# Shaping an antibody against a recombinase domain protein

The surface this antibody covers combines two short helical stretches, a neighbouring strand and nearby loops. It offers a tryptophan and a leucine for hydrophobic packing, flanked by aspartates and an arginine. It belongs to a resolvase/invertase-type recombinase catalytic domain-containing protein from Anaerolineae.

The target sequence, possibly one domain of that protein: MDTKPLTSHEPARYRLLLQGRLSADWNDWLTDFVVAYEGEGQLVVTTITGTVRDQAGLFGLLSYVRDLGVPLIAVEWIN

The starting antibody Fv: VH: QVQLQQSGPELVRPGVSVKISCKGSGYTFTSYYTHWVKQSHAESLEWIGVIFNRIGKTNYNQKFKDKATMTVDISSSTAYLELARLTSEDSAIYYCAREEPGEVPMDYWGQGTLVTVSS VL: DIVMTQTPKFLLVSAGDKVTITCKASQSISDWLTWYQQKPGQSPKLLIYYASDRHTGVPDRFTGSGYGTDFTFTISTVQAEDLAVYFCQQDKSLPRTFGGGTKVEIK

Co-folded model of the target and the binder:
Amino acid sequence: MDTKPLTSHEPARYRLLLQGRLSADWNDWLTDFVVAYEGEGQLVVTTITGTVRDQAGLFGLLSYVRDLGVPLIAVEWIN
Amino acid sequence: QVQLQQSGPELVRPGVSVKISCKGSGYTFTSYYTHWVKQSHAESLEWIGVIFNRIGKTNYNQKFKDKATMTVDISSSTAYLELARLTSEDSAIYYCAREEPGEVPMDYWGQGTLVTVSS
Amino acid sequence: DIVMTQTPKFLLVSAGDKVTITCKASQSISDWLTWYQQKPGQSPKLLIYYASDRHTGVPDRFTGSGYGTDFTFTISTVQAEDLAVYFCQQDKSLPRTFGGGTKVEIK
């Protein structure tokens, strides 16, 4: 059993799920993350997976994604 | 009825600047990206860059970074392309095109604006 | 920049012929490939995106296929109104780049 509590000031791994295909048009902030695509046709989604430094880093990533205009479906903490 | 209506042809002297407009109608302008594309001749298309209409965030093809400036005016649903210090190599047709974030790429295009740089 | 090499540059065909156009990317672009049609005096029109997805209203005779570096666009039975220049474009990596175009004429 390898569970630990999430803290606000330690690195944490997250997966974001976005509707559709995130274009490469928008600069290198995601270079520390794995961007992948799942599904077919109109059901394609983009996953962004990686480690943020802390909770402020998470909200920074969320603000960046918001400013790309692609709908956010889910945010998941991964252990 | 989705429409991107561009400003008319420009005949200009070398060294001046021009500003091309692209008015979007029939869609929620602030929900879309606007792209700009240069066509120098029938077989030469080059991507200039993209702007997110809602926030004015841009990304340029490095080739055009010192030549082109993209802006938007949300209140008039209009995107602009400004071309600086024109030379004969800038003579081309310039297109705008829209893209819905995460969806279909460049699905509707403007009619094009011919820019002719005379010597 | 990813170079898109499009062949042939020119096709002269009869109505009813099959047209095949090839686009080769200088590195893998997965399926991030788009096909445009530009008729004389008109702006480009989206036909196929993500290598094989037909845009709304595009006739079934237009198809696309491919993955990675090698892509094919086909008009199964060409019609007189298909006289145009056809372009491929990648949007996997910046800058977005176009192929050199294929002019299709109907004799």

Nothing here has been measured in a lab: the structures and the effects on binding are all computed predictions. HC and LC mark the antibody's heavy and light chains, each numbered sequentially rather than by an antibody scheme. Each trial makes one or two swaps in the template, the best design so far, and is compared with it.

1. What happens with HC Tyr33 to Gln and LC Tyr50 to Lys? In CDR-H1, Tyr33 rests against target Trp26 and Leu68, hydrogen bonding to the former and to the latter's backbone. In CDR-L2, Tyr50 lies against target Arg21. Predicted affinity falls sharply, and no reliable bound arrangement emerges. Losing aromatic packing and placing lysine near an arginine could both contribute.

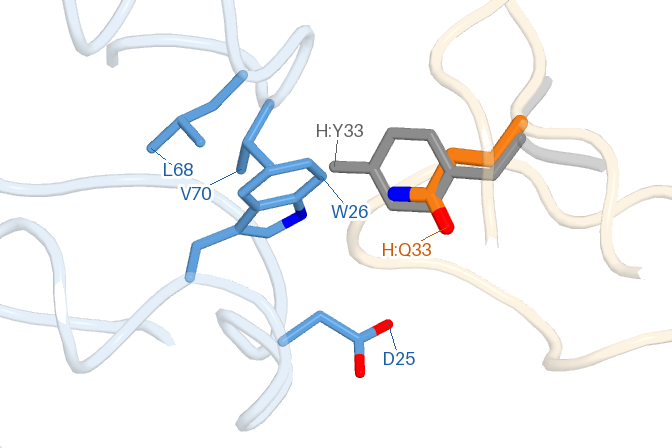
HC Tyr33 to Gln, with the old side chain gray, the new one orange, and target Asp25, Trp26, Leu68 and Val70 blue. Only one of the repeated predictions is pictured each time, with dashes for its possible hydrogen bonds; some don't hold up in repeat predictions, and the text doesn't count them.

2. How does LC Leu94 to Ser fare? This CDR-L3 leucine touches target Ala24 and Asp25. The modelled interface improves, and the swap joins the template. Serine hydrogen bonds to Asp25, and a small hydroxyl probably suits that carboxylate better than a hydrocarbon does. Elsewhere, HC Glu99 no longer holds its negative charge close to Asp25, and LC Tyr49 gains a hydrogen bond to target Gln42.

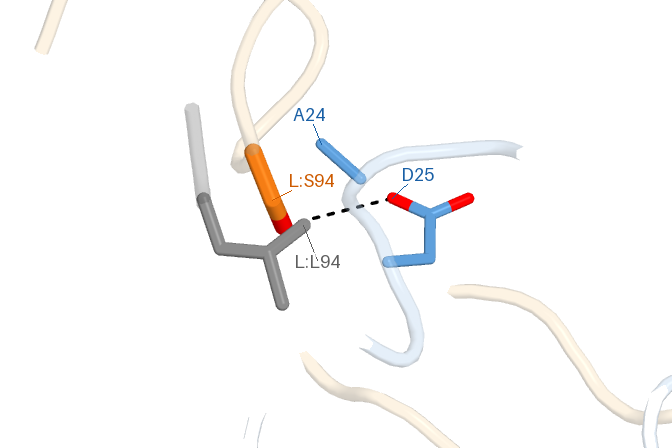
LC Leu94 to Ser beside target Ala24 and Asp25.

3. What about HC Gly102 to Leu with LC Tyr50 to Phe? The CDR-H3 glycine bonds backbone to backbone with target Arg21, while the tyrosine meets target Arg21 and Gly41. The pair ranks far worse. The antibody cannot be placed with confidence, so crowding by leucine and loss of the tyrosine hydroxyl remain only possible causes.

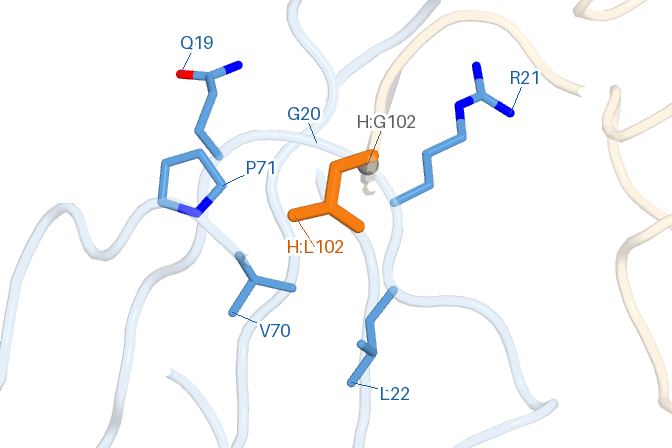
HC Gly102 to Leu near target Gly20, Arg21 and Val70.

4. Does LC Trp32 to Tyr make a difference? The CDR-L1 tryptophan lies against target Arg21 and Tyr37. This swap is expected to hurt. Tyrosine keeps both partners, but other contacts go, including the bond from LC Ser94 to target Asp25. The smaller ring may let the antibody settle differently.

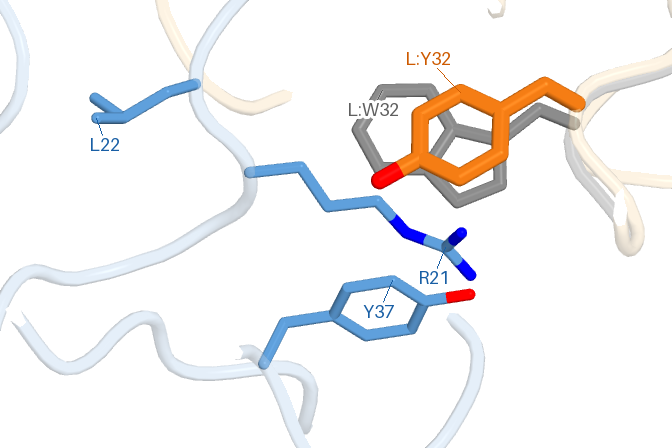
LC Trp32 to Tyr with target Arg21, Leu22 and Tyr37.

5. What follows from HC His35 to Ala and LC Asp53 to Leu? The CDR-H1 histidine only grazes target Asp25, and the CDR-L2 aspartate brushes target Gly41 and Gln42. The modelled interface deteriorates. Leucine settles against Gly41 and Gln42, but alanine makes no lasting contact, and LC Arg96 loses its hydrogen bond to target Ser23. The histidine may support its neighbours, though either swap could be responsible.

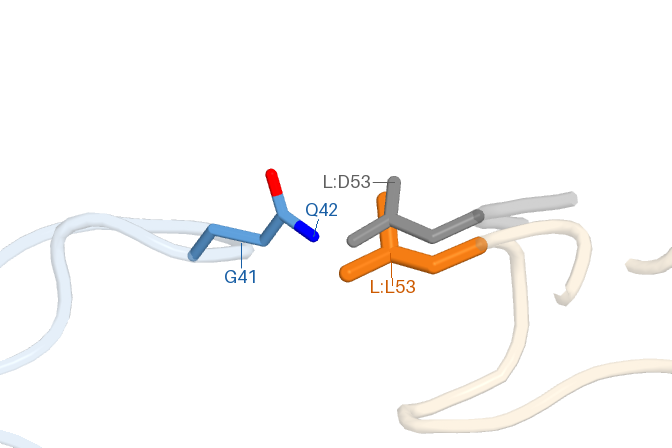
LC Asp53 to Leu beside target Gly41 and Gln42.

6. How do HC Tyr33 to Lys and HC Gly102 to His play out? The tyrosine engages target Trp26 and Leu68, and the glycine bonds to the backbone of target Arg21. Predicted affinity falls. Lysine forms a salt bridge with target Asp25 and a hydrogen bond to Ser23, while histidine meets target Val70 and Pro71. These gains apparently fail to repay the lost ring packing and backbone bonds.

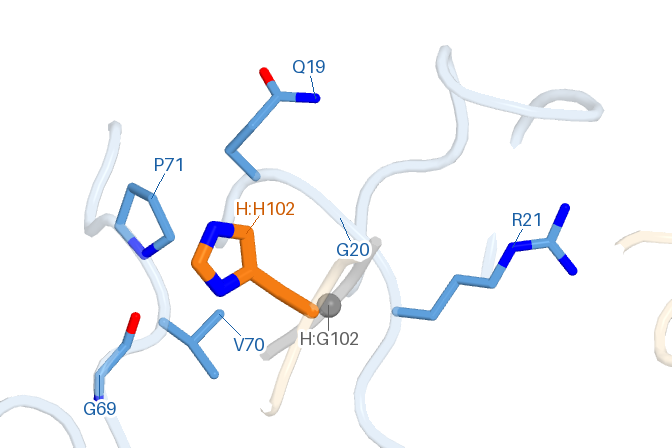
HC Gly102 to His near target Arg21, Val70 and Pro71.

7. What does HC Tyr32 to Phe do? This CDR-H1 tyrosine has no consistent contact with the target. The design ranks about the same, and the template stays. Phenylalanine finds no partner either, which suggests that the hydroxyl matters little to the interface.

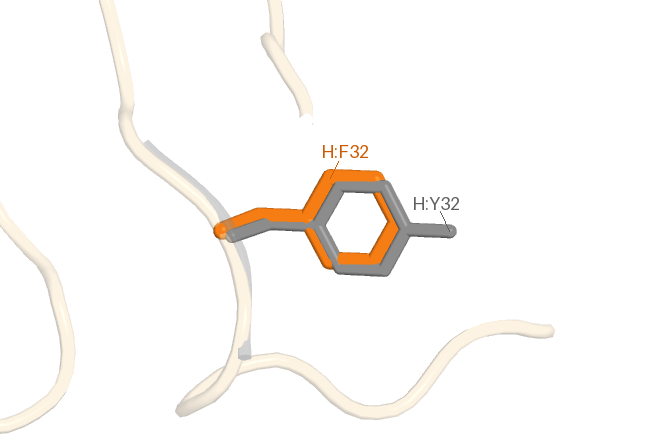
HC Tyr32 to Phe, with no target residue close enough to draw.

8. What comes of HC Gly102 to Ser with LC Ser94 to Asp? Glycine bonds to the backbone of target Arg21, and Ser94 to target Asp25. Together the swaps are predicted to destabilize the complex severely, leaving no dependable structure to inspect. Repulsion between the new aspartate and Asp25 is plausible, but the heavy chain swap may also contribute.

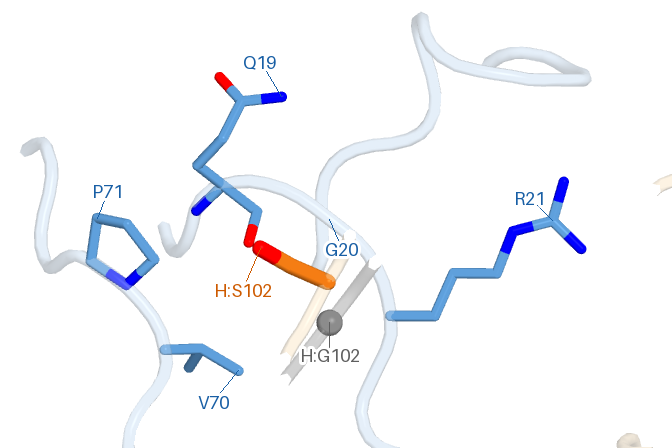
HC Gly102 to Ser near target Gly20, Arg21 and Val70.

9. Where do HC Asn59 to Ser and HC Gly102 to Ala lead? The CDR-H2 asparagine bonds to the backbone of target Asp25, as the glycine does to that of Arg21. Predicted affinity is essentially unchanged, so neither swap is kept. Serine preserves the Asp25 bond, while alanine trades the Arg21 bond for packing against target Gly20, Arg21 and Val70. A methyl group seems to fit, at least in this pairing.

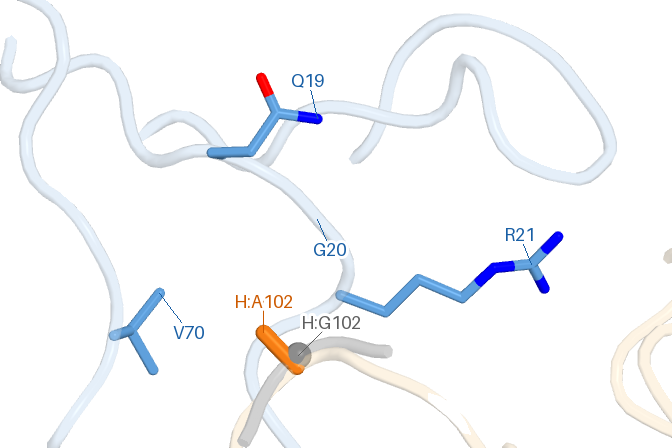
HC Gly102 to Ala with target Gln19, Gly20, Arg21 and Val70.

10. How does LC Ser94 to His compare? The serine hydrogen bonds to target Asp25. The swap ranks worse. Histidine touches Asp25 without bonding to it, much as the original leucine did, supporting the idea that a small hydrogen bond donor suits this spot.

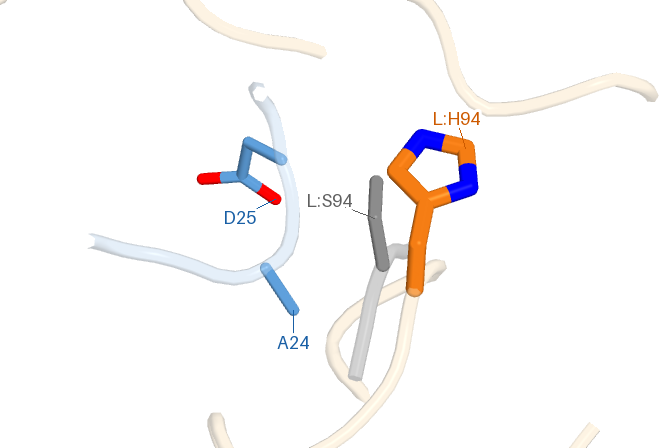
LC Ser94 to His beside target Ala24 and Asp25.

11. What is the effect of HC Pro101 to Arg plus LC Asp31 to Leu? The CDR-H3 proline sits against target Gly69 and Val70, and the CDR-L1 aspartate forms a salt bridge with target Arg21. The pair is expected to hurt badly, and yields no trustworthy binding geometry. It removes a rigid loop residue and a charge pair at once, and either loss might explain the result.

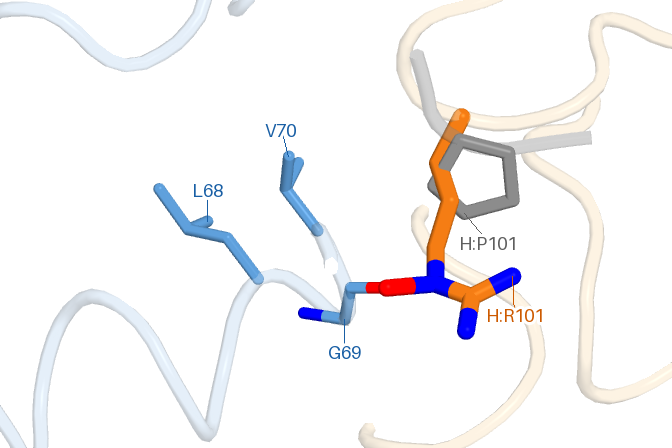
HC Pro101 to Arg near target Leu68, Gly69 and Val70.

12. What happens with HC Ser31 to Asn and HC Ile55 to Asn? The CDR-H1 serine has no regular partner, while the CDR-H2 isoleucine leans on target Asp67. Predicted affinity rises, and both swaps enter the template. Asn31 remains unengaged, but Asn55 hydrogen bonds to the Asp67 backbone, although HC Arg54 loses its bond to the backbone of target Arg66. A polar side chain may suit this edge better, but neither swap is tested alone.

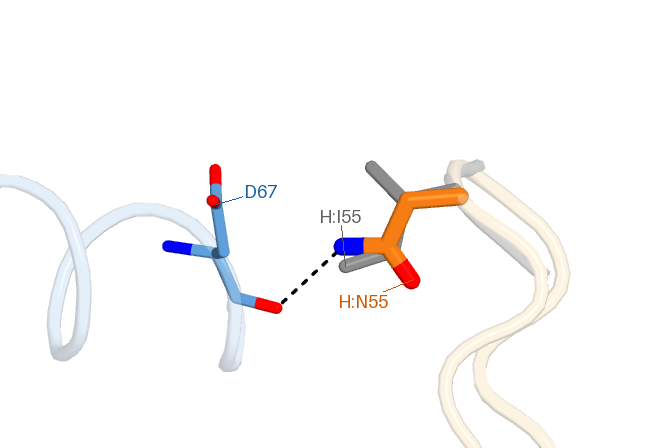
HC Ile55 to Asn beside target Asp67.

13. How does HC Pro101 to Phe fare? Proline rests on target Gly69 and Val70. The modelled interface deteriorates greatly. The new ring reaches target Arg21, Leu22, Val70 and Pro71, yet hydrogen bonds vanish between HC Gly102 and target Arg21, HC Tyr33 and target Trp26, and LC Ser94 and target Asp25. Added bulk or lost rigidity probably shifts the loop and its neighbours.

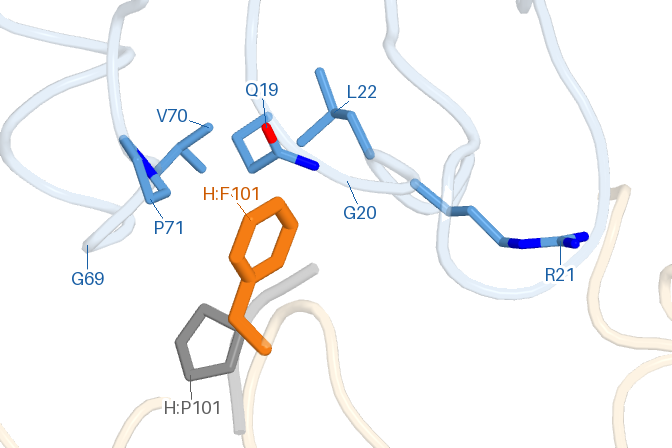
HC Pro101 to Phe with target Arg21, Leu22, Val70 and Pro71.

14. And HC Pro101 to Glu? Here an acid replaces the ring that meets target Gly69 and Val70. The design ranks far worse, with no convincing placement on the target. Since basic, aromatic and acidic replacements all appear in poorly ranked designs, proline's compact shape and constrained backbone are probably what count.

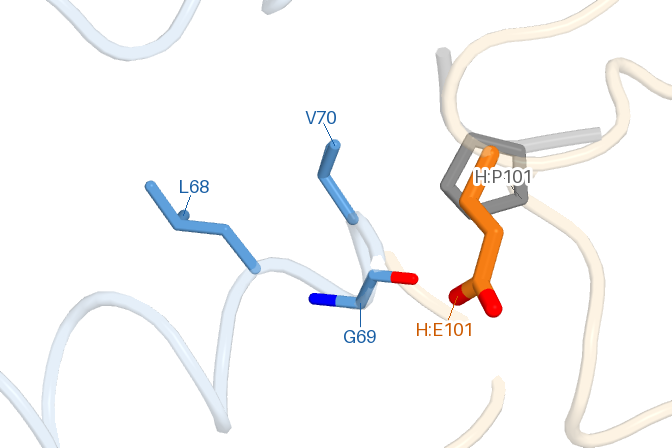
HC Pro101 to Glu near target Leu68, Gly69 and Val70.

15. What does LC Tyr50 to Thr change? In the current template, the tyrosine spans target Arg21, Gly41 and Gln42. Predicted affinity falls steeply. Threonine reaches only Arg21, and LC Ser94 loses its bond to target Asp25. The short side chain seems unable to cover the same stretch of surface.

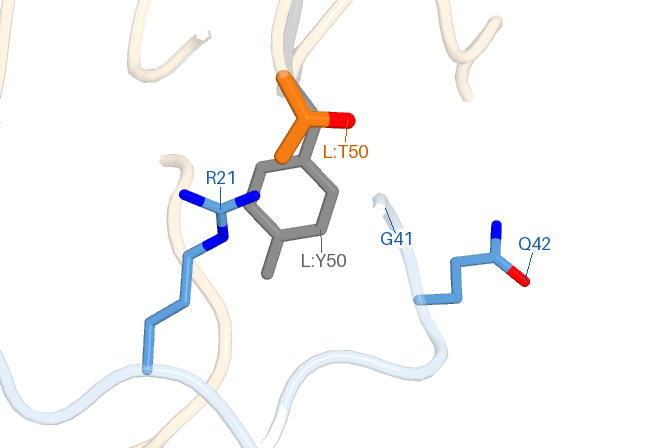
LC Tyr50 to Thr with target Arg21, Gly41 and Gln42.

16. What about HC Arg54 to Val with LC Trp32 to Phe? The CDR-H2 arginine skims target Arg66 and Gly69, and the tryptophan contacts target Arg21 and Tyr37. The pair is predicted to destabilize the complex greatly. Valine has no steady partner. Phenylalanine retains the tryptophan's contacts, but the bond from LC Ser94 to target Asp25 disappears, as it does with tyrosine here. That hints at a need for the larger ring, without clearing the valine.

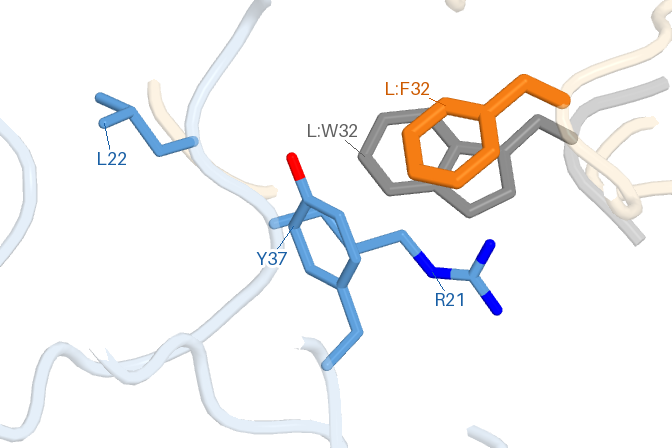
LC Trp32 to Phe with target Arg21, Leu22 and Tyr37.

17. What follows from HC Phe52 to Asn? This CDR-H2 ring lies over target Asp67, Leu68 and Gly69. The swap is expected to help, and is carried forward. Asparagine touches target Trp26 and hydrogen bonds to the Asp67 backbone, while HC Lys57 moves from Trp26 to target Trp29 and Tyr64. HC Asn55 gives up its Asp67 bond and HC Tyr33 its Trp26 bond, so the benefit may come from a better fit of the whole loop.

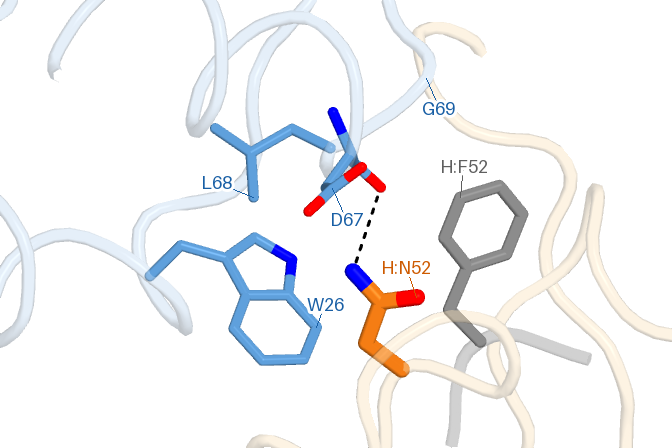
HC Phe52 to Asn among target Trp26, Asp67, Leu68 and Gly69.

18. Does LC Asp91 to Ser make a difference? This CDR-L3 aspartate has no persistent target contact. The design ranks worse. Serine has none either, but HC Val104 loses touch with target Arg21 and LC Tyr50 with target Gln42, while LC Arg96 gains a bond to target Ser23. Direct contacts do not explain the result; the aspartate may help organize nearby loops.

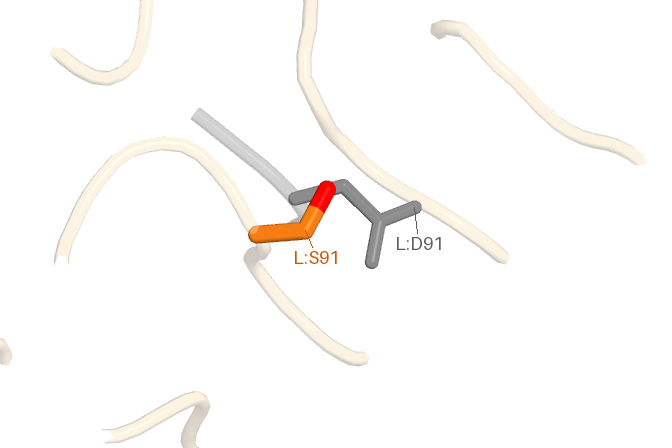
LC Asp91 to Ser, with no target residue close enough to draw.

The best design comes from trial 17 and carries LC Leu94 to Ser, HC Ser31 to Asn, HC Ile55 to Asn and HC Phe52 to Asn. It ranks far better than the start, and its interface is predicted with confidence.

Its sequence: VH: QVQLQQSGPELVRPGVSVKISCKGSGYTFTNYYTHWVKQSHAESLEWIGVINNRNGKTNYNQKFKDKATMTVDISSSTAYLELARLTSEDSAIYYCAREEPGEVPMDYWGQGTLVTVSS VL: DIVMTQTPKFLLVSAGDKVTITCKASQSISDWLTWYQQKPGQSPKLLIYYASDRHTGVPDRFTGSGYGTDFTFTISTVQAEDLAVYFCQQDKSSPRTFGGGTKVEIK

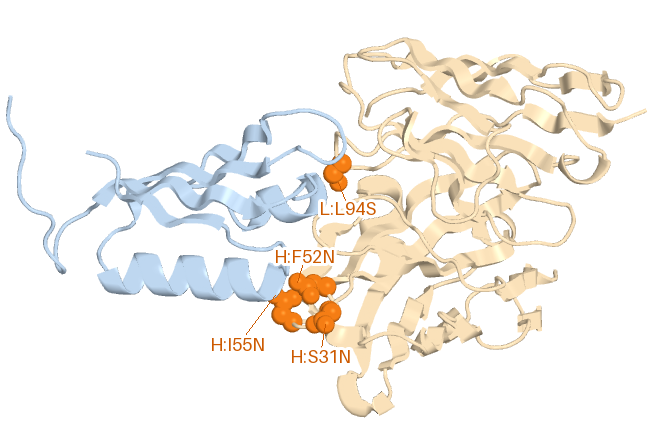
The final complex, with the target pale blue, the antibody pale orange and side chains that differ from the start as orange spheres.

So what does this target want? Around target Arg21, the predictions favor large aromatics at LC Trp32 and LC Tyr50, with LC Asp31 supplying a salt bridge. In CDR-H3 they favor proline at HC 101 beside a tiny residue at HC 102, where glycine makes a backbone bond and alanine appears tolerable. HC Tyr33 covers target Trp26 and Leu68 and seems worth keeping, though it is only replaced in paired swaps.

Near target Asp25, which pairs with LC Arg96, the predictions favor a small polar serine at LC 94, although its hydrogen bond is not evident in the final model. Near target Asp67, they favor asparagine at HC 52, and possibly HC 55, over hydrophobic side chains.

They argue against shrinking the light chain aromatics, replacing the proline, or assuming that LC Asp91 is dispensable because it lacks target contact. More tentatively, they disfavor bulk at HC 102 and an acid at LC 94. New packing is not expected to pay when it costs the hydrogen bonds that position the antibody across the site.